# Substitutions in a minibinder against a DnaA ATPase domain protein

The target was the chromosomal replication initiator protein DnaA ATPase domain-containing protein from a Gammaproteobacteria bacterium.

Target sequence: MEQLLLPVSVSEHMVFDSFYPGSNLEIYQSLQDHIEKLLWIAGTRGSGKTHLLQAAFHQCIRLANKSLYIPMREFEQLSPEVLDDLDQLDLICIDDIEFILGCQAWEIKLLDLYERLQTTNTRLLITSHETPKVLNFFLPDLASRFSMSVVHQLKVLSEKKSFQPFSCTQISEGSICLSSLLIIYSKGLNVMSVH

Starting binder: SEREREKNHLKRLAAVVREIFELSKGNPKKALELAEILAKKDGIELKTVQLFHVNSKPVMRQQGLTIDEFFEQSNEFADNM

Co-folded model of the target and the binder:
Amino acid sequence: MEQLLLPVSVSEHMVFDSFYPGSNLEIYQSLQDHIEKLLWIAGTRGSGKTHLLQAAFHQCIRLANKSLYIPMREFEQLSPEVLDDLDQLDLICIDDIEFILGCQAWEIKLLDLYERLQTTNTRLLITSHETPKVLNFFLPDLASRFSMSVVHQLKVLSEKKSFQPFSCTQISEGSICLSSLLIIYSKGLNVMSVH
Amino acid sequence: SEREREKNHLKRLAAVVREIFELSKGNPKKALELAEILAKKDGIELKTVQLFHVNSKPVMRQQGLTIDEFFEQSNEFADNM
């Protein structure tokens, strides 16, 4: 019997409202107030960095702004040209950037992207397992530029807080139910803020 | 009837998003371009198309569904509404 659950990733208000900031309050506030144009989110697997990136991405879509989410784990199915002509978007989300670091063709396009964004209002959100200073870049210029970004280290929740993993903070891989997704989207976006 | 409108809305939305999965072939830039074209063509709000598309992939991965299986289940769900 399949359990009916609300998909956390389909409601940007629910995702951000359900996210437990804890020791990550600064990064949560930085994502919500849109002050910084470039944010680097460092964190280990399971720390919630993809959740936060997806929440920002979904919020941008809900506000009728243009955004793009690029999962670099899938880099083999992508070409570096996917990074061309993105400076007209409102938000660019690059998840797991470490998968393309060390590759000259990708890093040249990243550097071009970084430079083009300096004259626009486009926000760039990047996740990685490490900070820029720890990672090995092929291009020293790219390493220098990302090292000057606002960097947040996402902290894994303590064991005591893990007693409530589904109540407020992160998308559970076992919790997303097809029925809940289909119910929400059968009714259109006007009901997305319903819990 | 409101149920019939909701059923038809889900079926139209699913057909658009299925086409996006098939034509974009994992390229998020192509998926965005297709969403803009197809949402306008079918009279569906762009944000609805985008959100269904981006939320479908985690559900498929989580439940071990192919694209075909996901959309077959979506059609079965709509038929039973």
């Amino acid at each position: 019997m399949e359990q009916l659950l609300l998909p956390v990733s389909v409601s940007e208000h629910m995702v951000f409202d359900s996210f437990y900031p804890g020791s990550n309050l600064e990064i949560y506030q930085s994502l919500q107030d849109h002050i910084e144009k470039l944010l680097w989110i460092a964190g280990t697997r399971g720390s919630g960095k993809t959740h936060l990136l997806q929440a920002a991405f979904h919020q941008c879509i809900r506000l009728a702004n243009k955004s793009l989410y690029i999962p670099m784990r899938e880099f083999e199915q992508l070409s570096p040209e996917v990074l061309d002509d993105l400076d007209q978007l409102d938000l660019i989300c690059i998840d797991d950037i470490e998968f393309i670091l060390g590759c000259q063709a990708w890093e040249i396009k990243l550097l071009d992207l970084y430079e083009r964004l300096q004259t626009t209002n486009t926000r760039l959100l990047i996740t990685s397992h490490e900070t820029p200073k720890v990672l090995n870049f092929f291009l020293p210029d790219l390493a220098s530029r990302f090292s000057m970004s606002v960097v947040h280290q996402l902290k894994v929740l303590s064991e005591k807080k893990s007693f409530q993993p589904f109540s407020c903070t992160q998308i559970s891989e076992g919790s997303i139910c097809l029925s809940s997704l289909l119910i929400i989207y059968s009714k259109g976006l006007n009901v997305m803020s319903v819990h | 009837s409101e149920r019939e409108r909701e059923k038809n809305h889900l079926k139209r939305l699913a057909a658009v998003v299925r086409e996006i999965f098939e034509l974009s072939k994992g390229n998020p830039k192509k998926a965005l371009e297709l969403a803009e074209i197809l949402a306008k063509k079918d009279g569906i709000e762009l944000k609805t198309v985008q959100l269904f598309h981006v939320n479908s992939k985690p559900v498929m991965r989580q439940q071990g569904l192919t694209i075909d299986e996901f959309f077959e289940q979506s059609n079965e769900f709509a038929d039973n509404m």

All structures and binding effects described here were computed, not measured.

## Trial 1: Q63→E

The starting design served as the first template, meaning the best design so far. Q63→E put a negative charge in binder helix 3, where glutamine had only grazed target C177 and L178.

Predicted affinity fell, and the template was kept. The variant had no reliable bound pose. Neither target neighbour offered a positive charge, so the carboxylate may have been costly to bring against that surface.

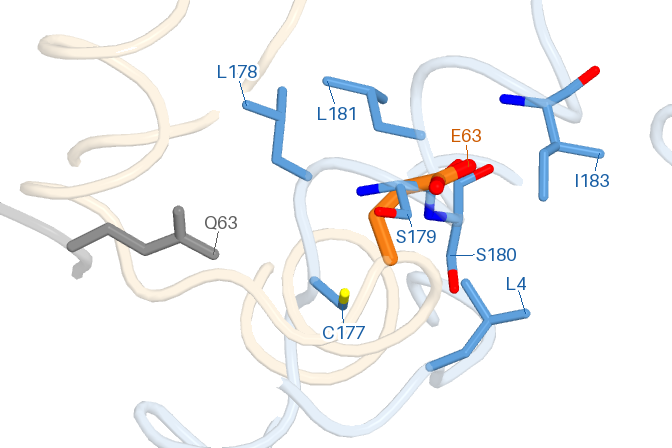
Binder Q63→E near target C177 and L178, with the old side chain in gray, the new one in orange and target residues in blue. In every panel, a dashed line is a polar contact in that particular model; a bond that most other predictions lack is treated as absent in the text.

## Trial 2: L13→Y and Q62→M

In binder helix 1, L13→Y enlarged a leucine that rested against target Y185. In helix 3, Q62→M replaced a glutamine in faint contact with target G174 and I176.

The pair lowered predicted affinity and was dropped. The binder could not be placed with confidence. Tyrosine may have crowded Y185, or the glutamine's polar tip may have mattered, but the two effects could not be separated.

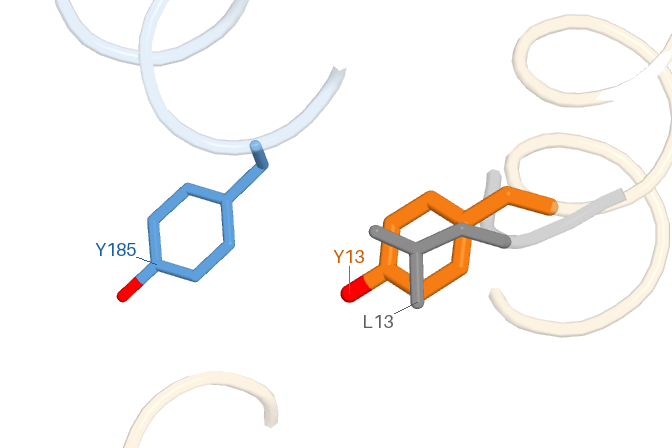
Binder L13→Y beside target Y185.

## Trial 3: H9→N and L10→F

Both substitutions lay in binder helix 1. H9 had hydrogen-bonded to the backbone of target Y185 and touched S186, while L10 had lain against target L182 and S186.

With H9→N and L10→F, predicted affinity went down, leaving the template unchanged. No trustworthy pose emerged. Asparagine offered less surface than the histidine ring, and phenylalanine needed more room than leucine, so either might have spoiled the fit.

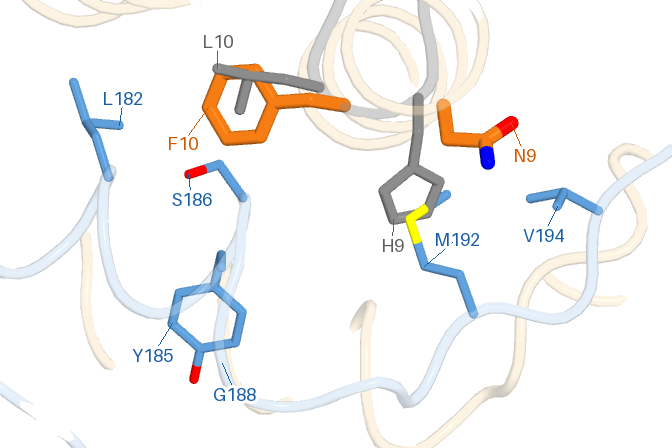
Binder H9→N and L10→F with target L182, Y185, S186 and G188.

## Trial 4: Q62→V

Q62→V put a short, branched side chain in binder helix 3, where glutamine had brushed target G174 and I176.

Predicted affinity dropped, so glutamine stayed. The new contacts could not be established. Both valine and the earlier methionine removed an amide, which suggested that this position suited a side chain able to form hydrogen bonds.

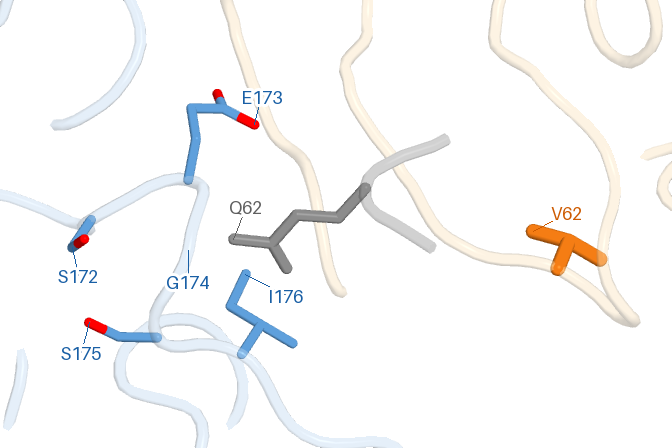
Binder Q62→V near target G174, S175 and I176.

## Trial 5: T48→M

Binder T48, in helix 3, sat against target Y185 and L189. T48→M swapped it for a longer, more hydrophobic residue.

The result was a fall in predicted affinity, and the template stood. There was no dependable pose to inspect. Methionine matched these neighbours chemically, so the trouble may have been a lack of room.

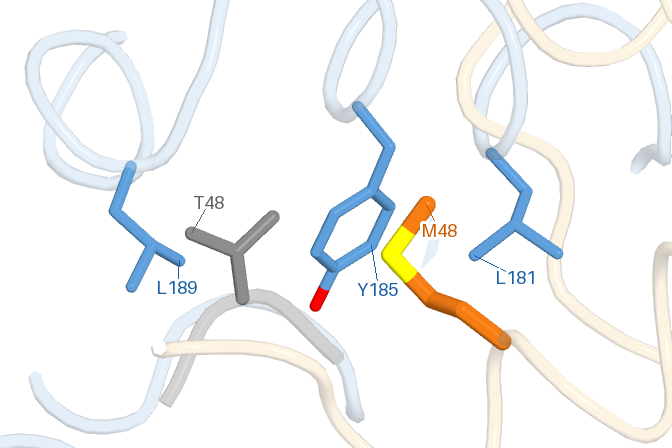
Binder T48→M among target L181, Y185 and L189.

## Trial 6: K47→Y

K47→Y replaced a flexible, charged residue in binder helix 3 with an aromatic one. The lysine had made only glancing contact with target I61 and R62.

Predicted affinity declined, and the substitution was discarded. The variant's position on the target was uncertain, and the lysine's sparse contacts did not explain the loss.

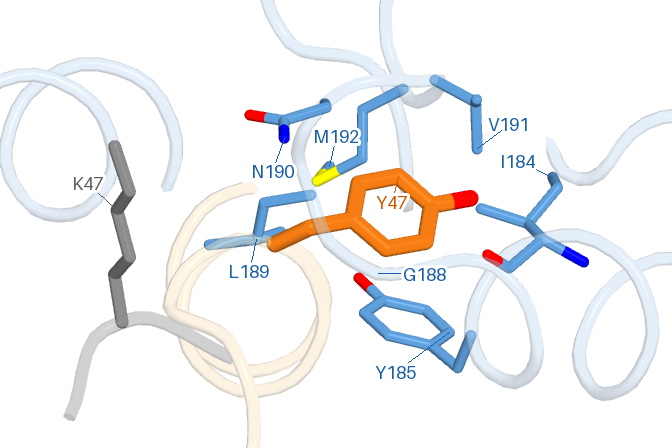
Binder K47→Y with target I184, Y185, L189 and V191.

## Trial 7: K47→D

K47→D reversed the charge of the same binder lysine, at the fringe of target I61 and R62.

This also reduced predicted affinity, and lysine was retained. No credible pose was found. An acid near an arginine could in principle have formed a salt bridge, so simple charge matching with R62 did not account for the outcome.

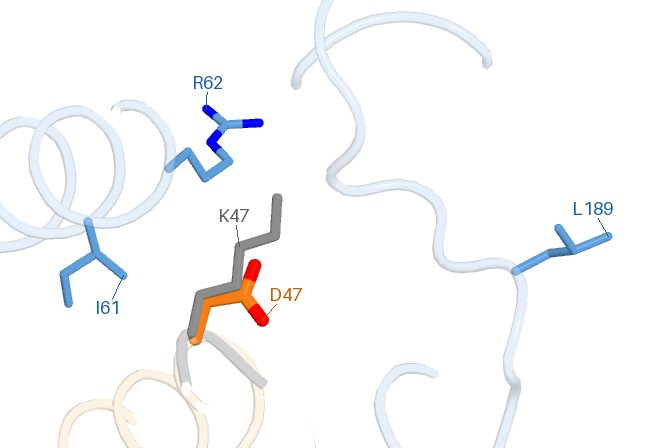
Binder K47→D with target I61, R62 and L189.

## Trial 8: L32→K and N55→D

L32→K added a positive charge in binder helix 2, where leucine had leaned on target L68. N55→D added a negative one in helix 3, where asparagine had hydrogen-bonded to target H58.

Predicted affinity fell, and neither substitution was kept. The complex could not be modelled reliably. Lysine may have disrupted a hydrophobic contact, while aspartate lacked asparagine's ability to donate a side-chain hydrogen bond. Either could have been responsible.

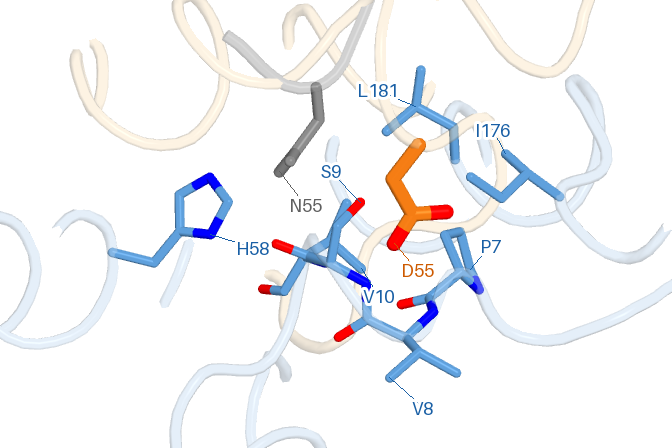
Binder N55→D near target H58, I176 and L181.

## Trial 9: E6→Q and H9→F

In binder helix 1, E6→Q neutralized a glutamate that had lain against target K187 and formed a salt bridge with it. H9→F replaced the histidine that had touched target S186 and hydrogen-bonded to the Y185 backbone.

Predicted affinity rose sharply, and this variant became the template. Binder Q6 now rested on target S186, and F9 on target G188.

The whole pose also shifted. In helix 2, binder P28 gained contact with target E76 and Q77, and binder L32 with Q77. Binder K29 lost its contact with target L86 and its hydrogen bonds to the E81 and D84 backbones.

Because glycine has no side chain, G188 may have offered exposed backbone for the flat phenyl ring to cover. Still, the gain could have come from either substitution or from the rearrangement that accompanied them.

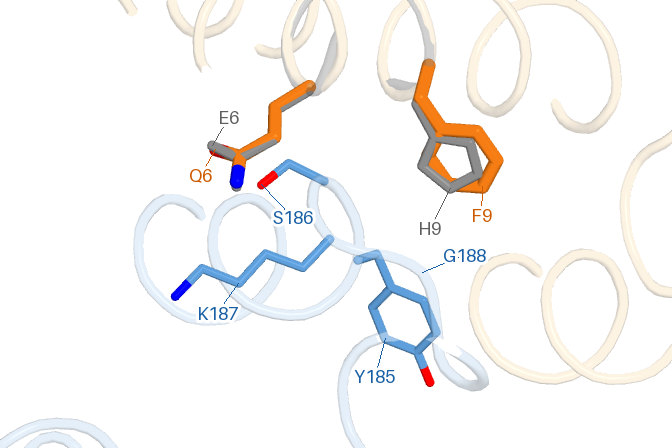
Binder E6→Q and H9→F with target Y185, S186, K187 and G188.

## Trial 10: T48→F and V59→Q

In helix 3 of the new template, T48 contacted target Y185 and V59 contacted target L178. T48→F added bulk to the first site, and V59→Q made the second longer and polar.

A large fall in predicted affinity followed, and both were rejected. No reliable pose remained. As with methionine, position 48 may have been too tight for the larger residue, though glutamine could also have been a poor partner for L178.

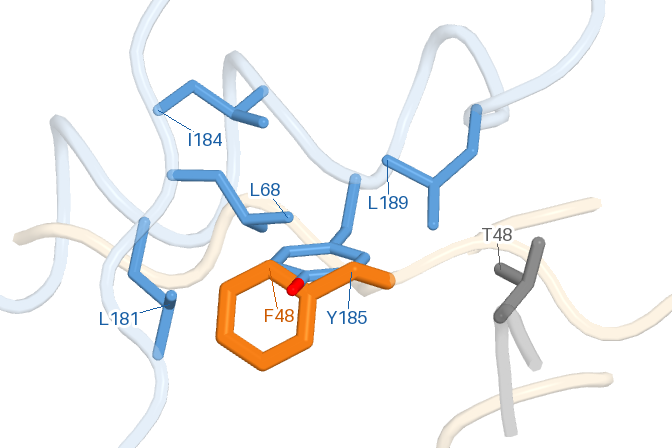
Binder T48→F among target L68, L181, Y185 and L189.

## Trial 11: K47→M and K57→V

K47→M and K57→V removed two positive charges from binder helix 3. In the shifted pose, K47 lay across target V82 and L189 and hydrogen-bonded to the D84 backbone. K57 formed a salt bridge with target E74 and a hydrogen bond with Q77.

Predicted affinity fell steeply, so the template kept both lysines. M47 preserved the packing against V82 and L189 but lost the hydrogen bond, and V57 made no lasting target contact. The lysines' polar interactions probably mattered, although their individual shares were unresolved.

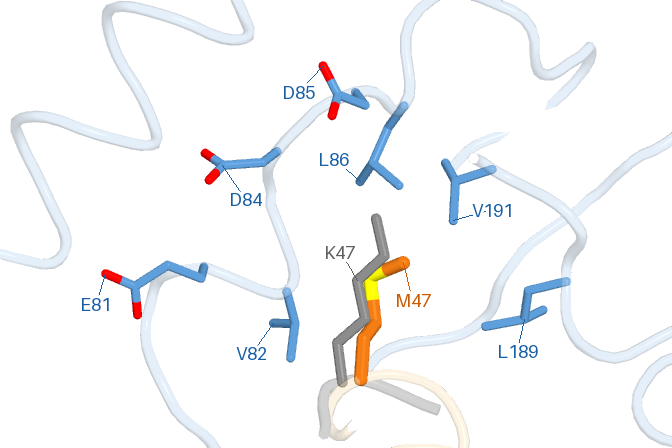
Binder K47→M with target V82, D84 and L189.

## Trial 12: F9→V

F9→V shrank the residue in binder helix 1 that covered target G188, while keeping it hydrophobic.

Predicted affinity came out far lower, and phenylalanine stayed. The variant could not be confidently positioned. Hydrophobicity alone was apparently insufficient: the site may have needed the ring's reach and flat face, and valine's branching is also less favorable in a helix.

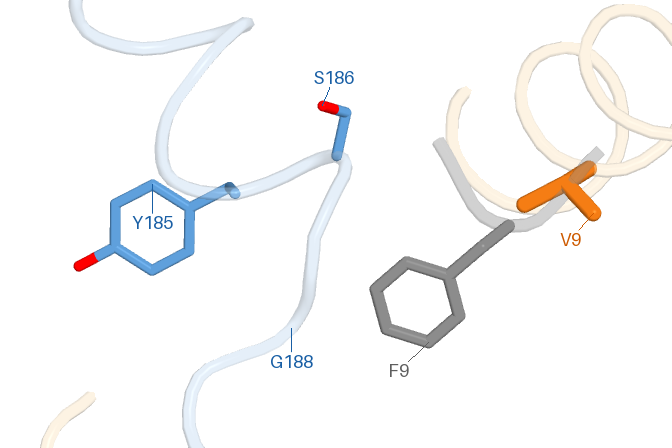
Binder F9→V beside target Y185, S186 and G188.

## Trial 13: Q50→H and S74→R

Q50→H altered a residue in binder helix 3 that pressed against target L78 and V82 and hydrogen-bonded to both the backbone and side chain of S79. S74→R enlarged a helix 4 residue that touched target L182.

Together they cut predicted affinity heavily, and the template held. The bound arrangement was uncertain. Histidine may have missed glutamine's hydrogen-bond geometry, or a long, charged arginine may have fitted poorly against L182.

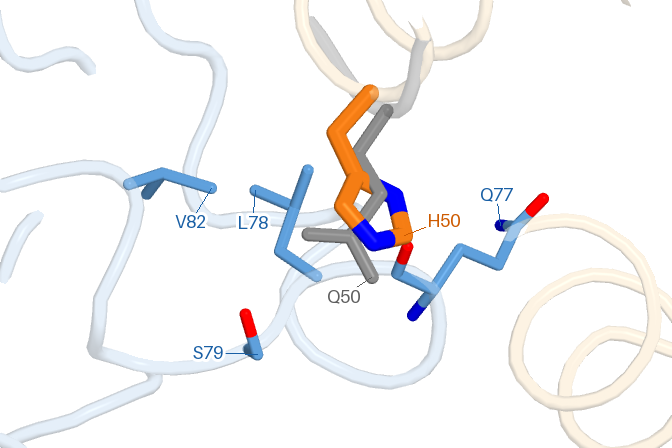
Binder Q50→H with target Q77, L78, S79 and V82.

## Trial 14: P58→V

P58→V replaced a proline within binder helix 3 that had no consistent contact with the target.

Predicted affinity rose, and the substitution was carried into the template. V58 nestled against target Y69, P71 and I176. Nearby binder residues also gained contacts: H53 met target Q77, R61 formed a salt bridge with target E74, and Q63 hydrogen-bonded to the backbone of target I176.

Valine probably filled an unused hydrophobic patch. Removing proline also restored a backbone NH, which may have let the helix present its other side chains better.

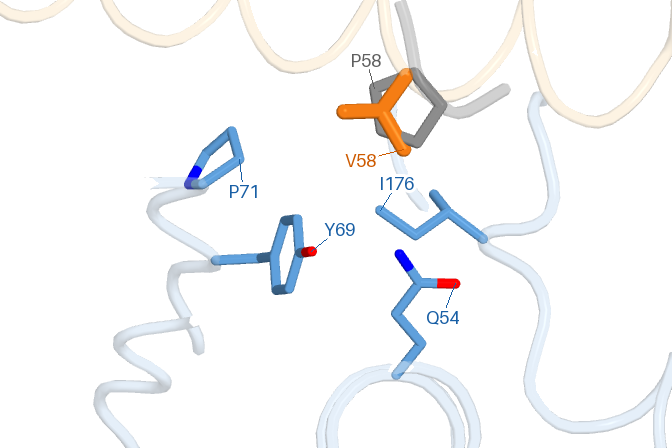
Binder P58→V with target Q54, Y69, P71 and I176.

## Trial 15: L46→A

L46→A trimmed a leucine in binder helix 3 that only skimmed target S79.

Predicted affinity was essentially unchanged, and the template retained leucine. A46 had no persistent target contact, while binder K57 took over from H53 in packing against target Q77. The leucine seemed to contribute little to the interface.

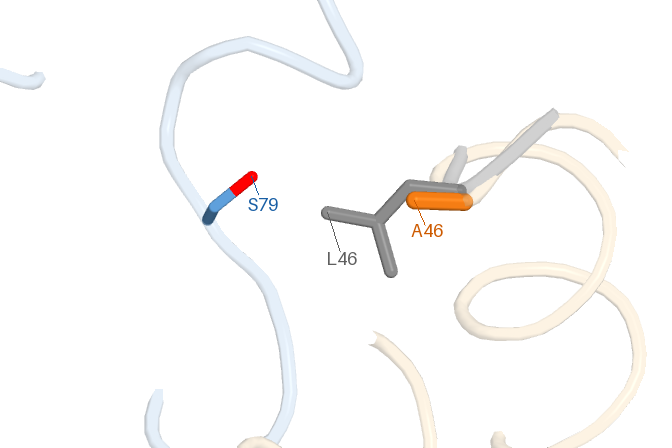
Binder L46→A near target S79.

## Trial 16: Q50→I and L51→Y

In binder helix 3, Q50→I replaced the glutamine that hydrogen-bonded to target S79 and contacted L78 and V82. L51→Y enlarged a leucine surrounded by target L68, I70, V82 and Y185.

Predicted affinity plunged, and neither substitution was adopted. No convincing pose was obtained. Isoleucine could not reproduce the bonds to S79, and tyrosine may have overfilled the hydrophobic pocket, so either or both could have caused the loss.

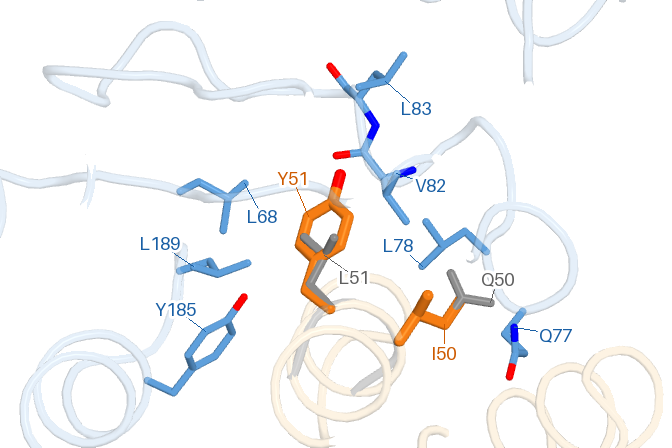
Binder Q50→I and L51→Y with target L68, L78, S79, V82 and Y185.

## The final design and what the target wanted

The best design was the template from trial 14, carrying E6→Q, H9→F and P58→V. Its predicted affinity was far above that of the start, and its interface was modelled with confidence.

Final binder: SERERQKNFLKRLAAVVREIFELSKGNPKKALELAEILAKKDGIELKTVQLFHVNSKVVMRQQGLTIDEFFEQSNEFADNM

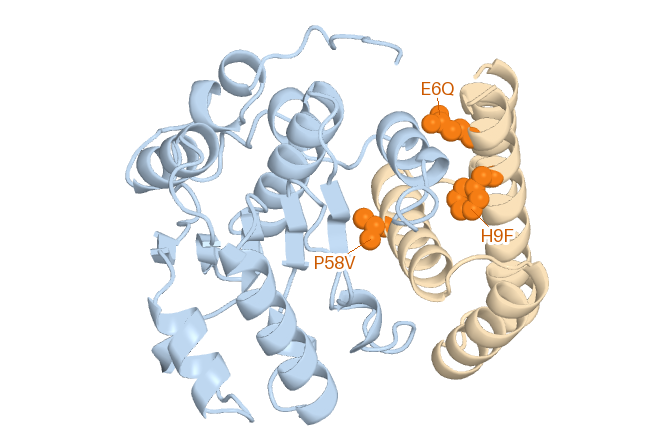
The final complex, with the target in pale blue, the binder in pale orange and the side chains from E6→Q, H9→F and P58→V as orange spheres.

The predictions favored a hydrophobic centre on binder helix 3. L51 sat among target L68, I70, V82 and Y185, F52 met target L181, L182 and Y185, and V59 met target I176 and L178. At binder position 58, valine was preferred to proline. From helix 1, the favored combination was Q6 against target S186 and an aromatic F9 over S186 and G188. Binder L10, L13, F70 and F77 covered more of the target helix spanning L178 to S186, although F52, F70 and F77 were never varied.

Around that centre, the predictions favored long polar side chains: binder K47 for the target D84 backbone, Q50 for target S79, K57 and R61 for target E74, and Q62 and Q63 for the target I176 backbone. Support for Q50 and K57 came from paired substitutions, and for R61 from its contact alone.

The computed results argued against a larger residue at binder position 48, valine at 9 or 62, an acid at 63, and replacing K47. Less directly, they discouraged extra bulk at 10, 13, 51 and 74, added charge at 32 and 55, and a polar residue at 59. Position 46 tolerated alanine, but a light contact did not always mark a free position: K47, Q62 and Q63 all began on the margins and ended up making hydrogen bonds in the final model.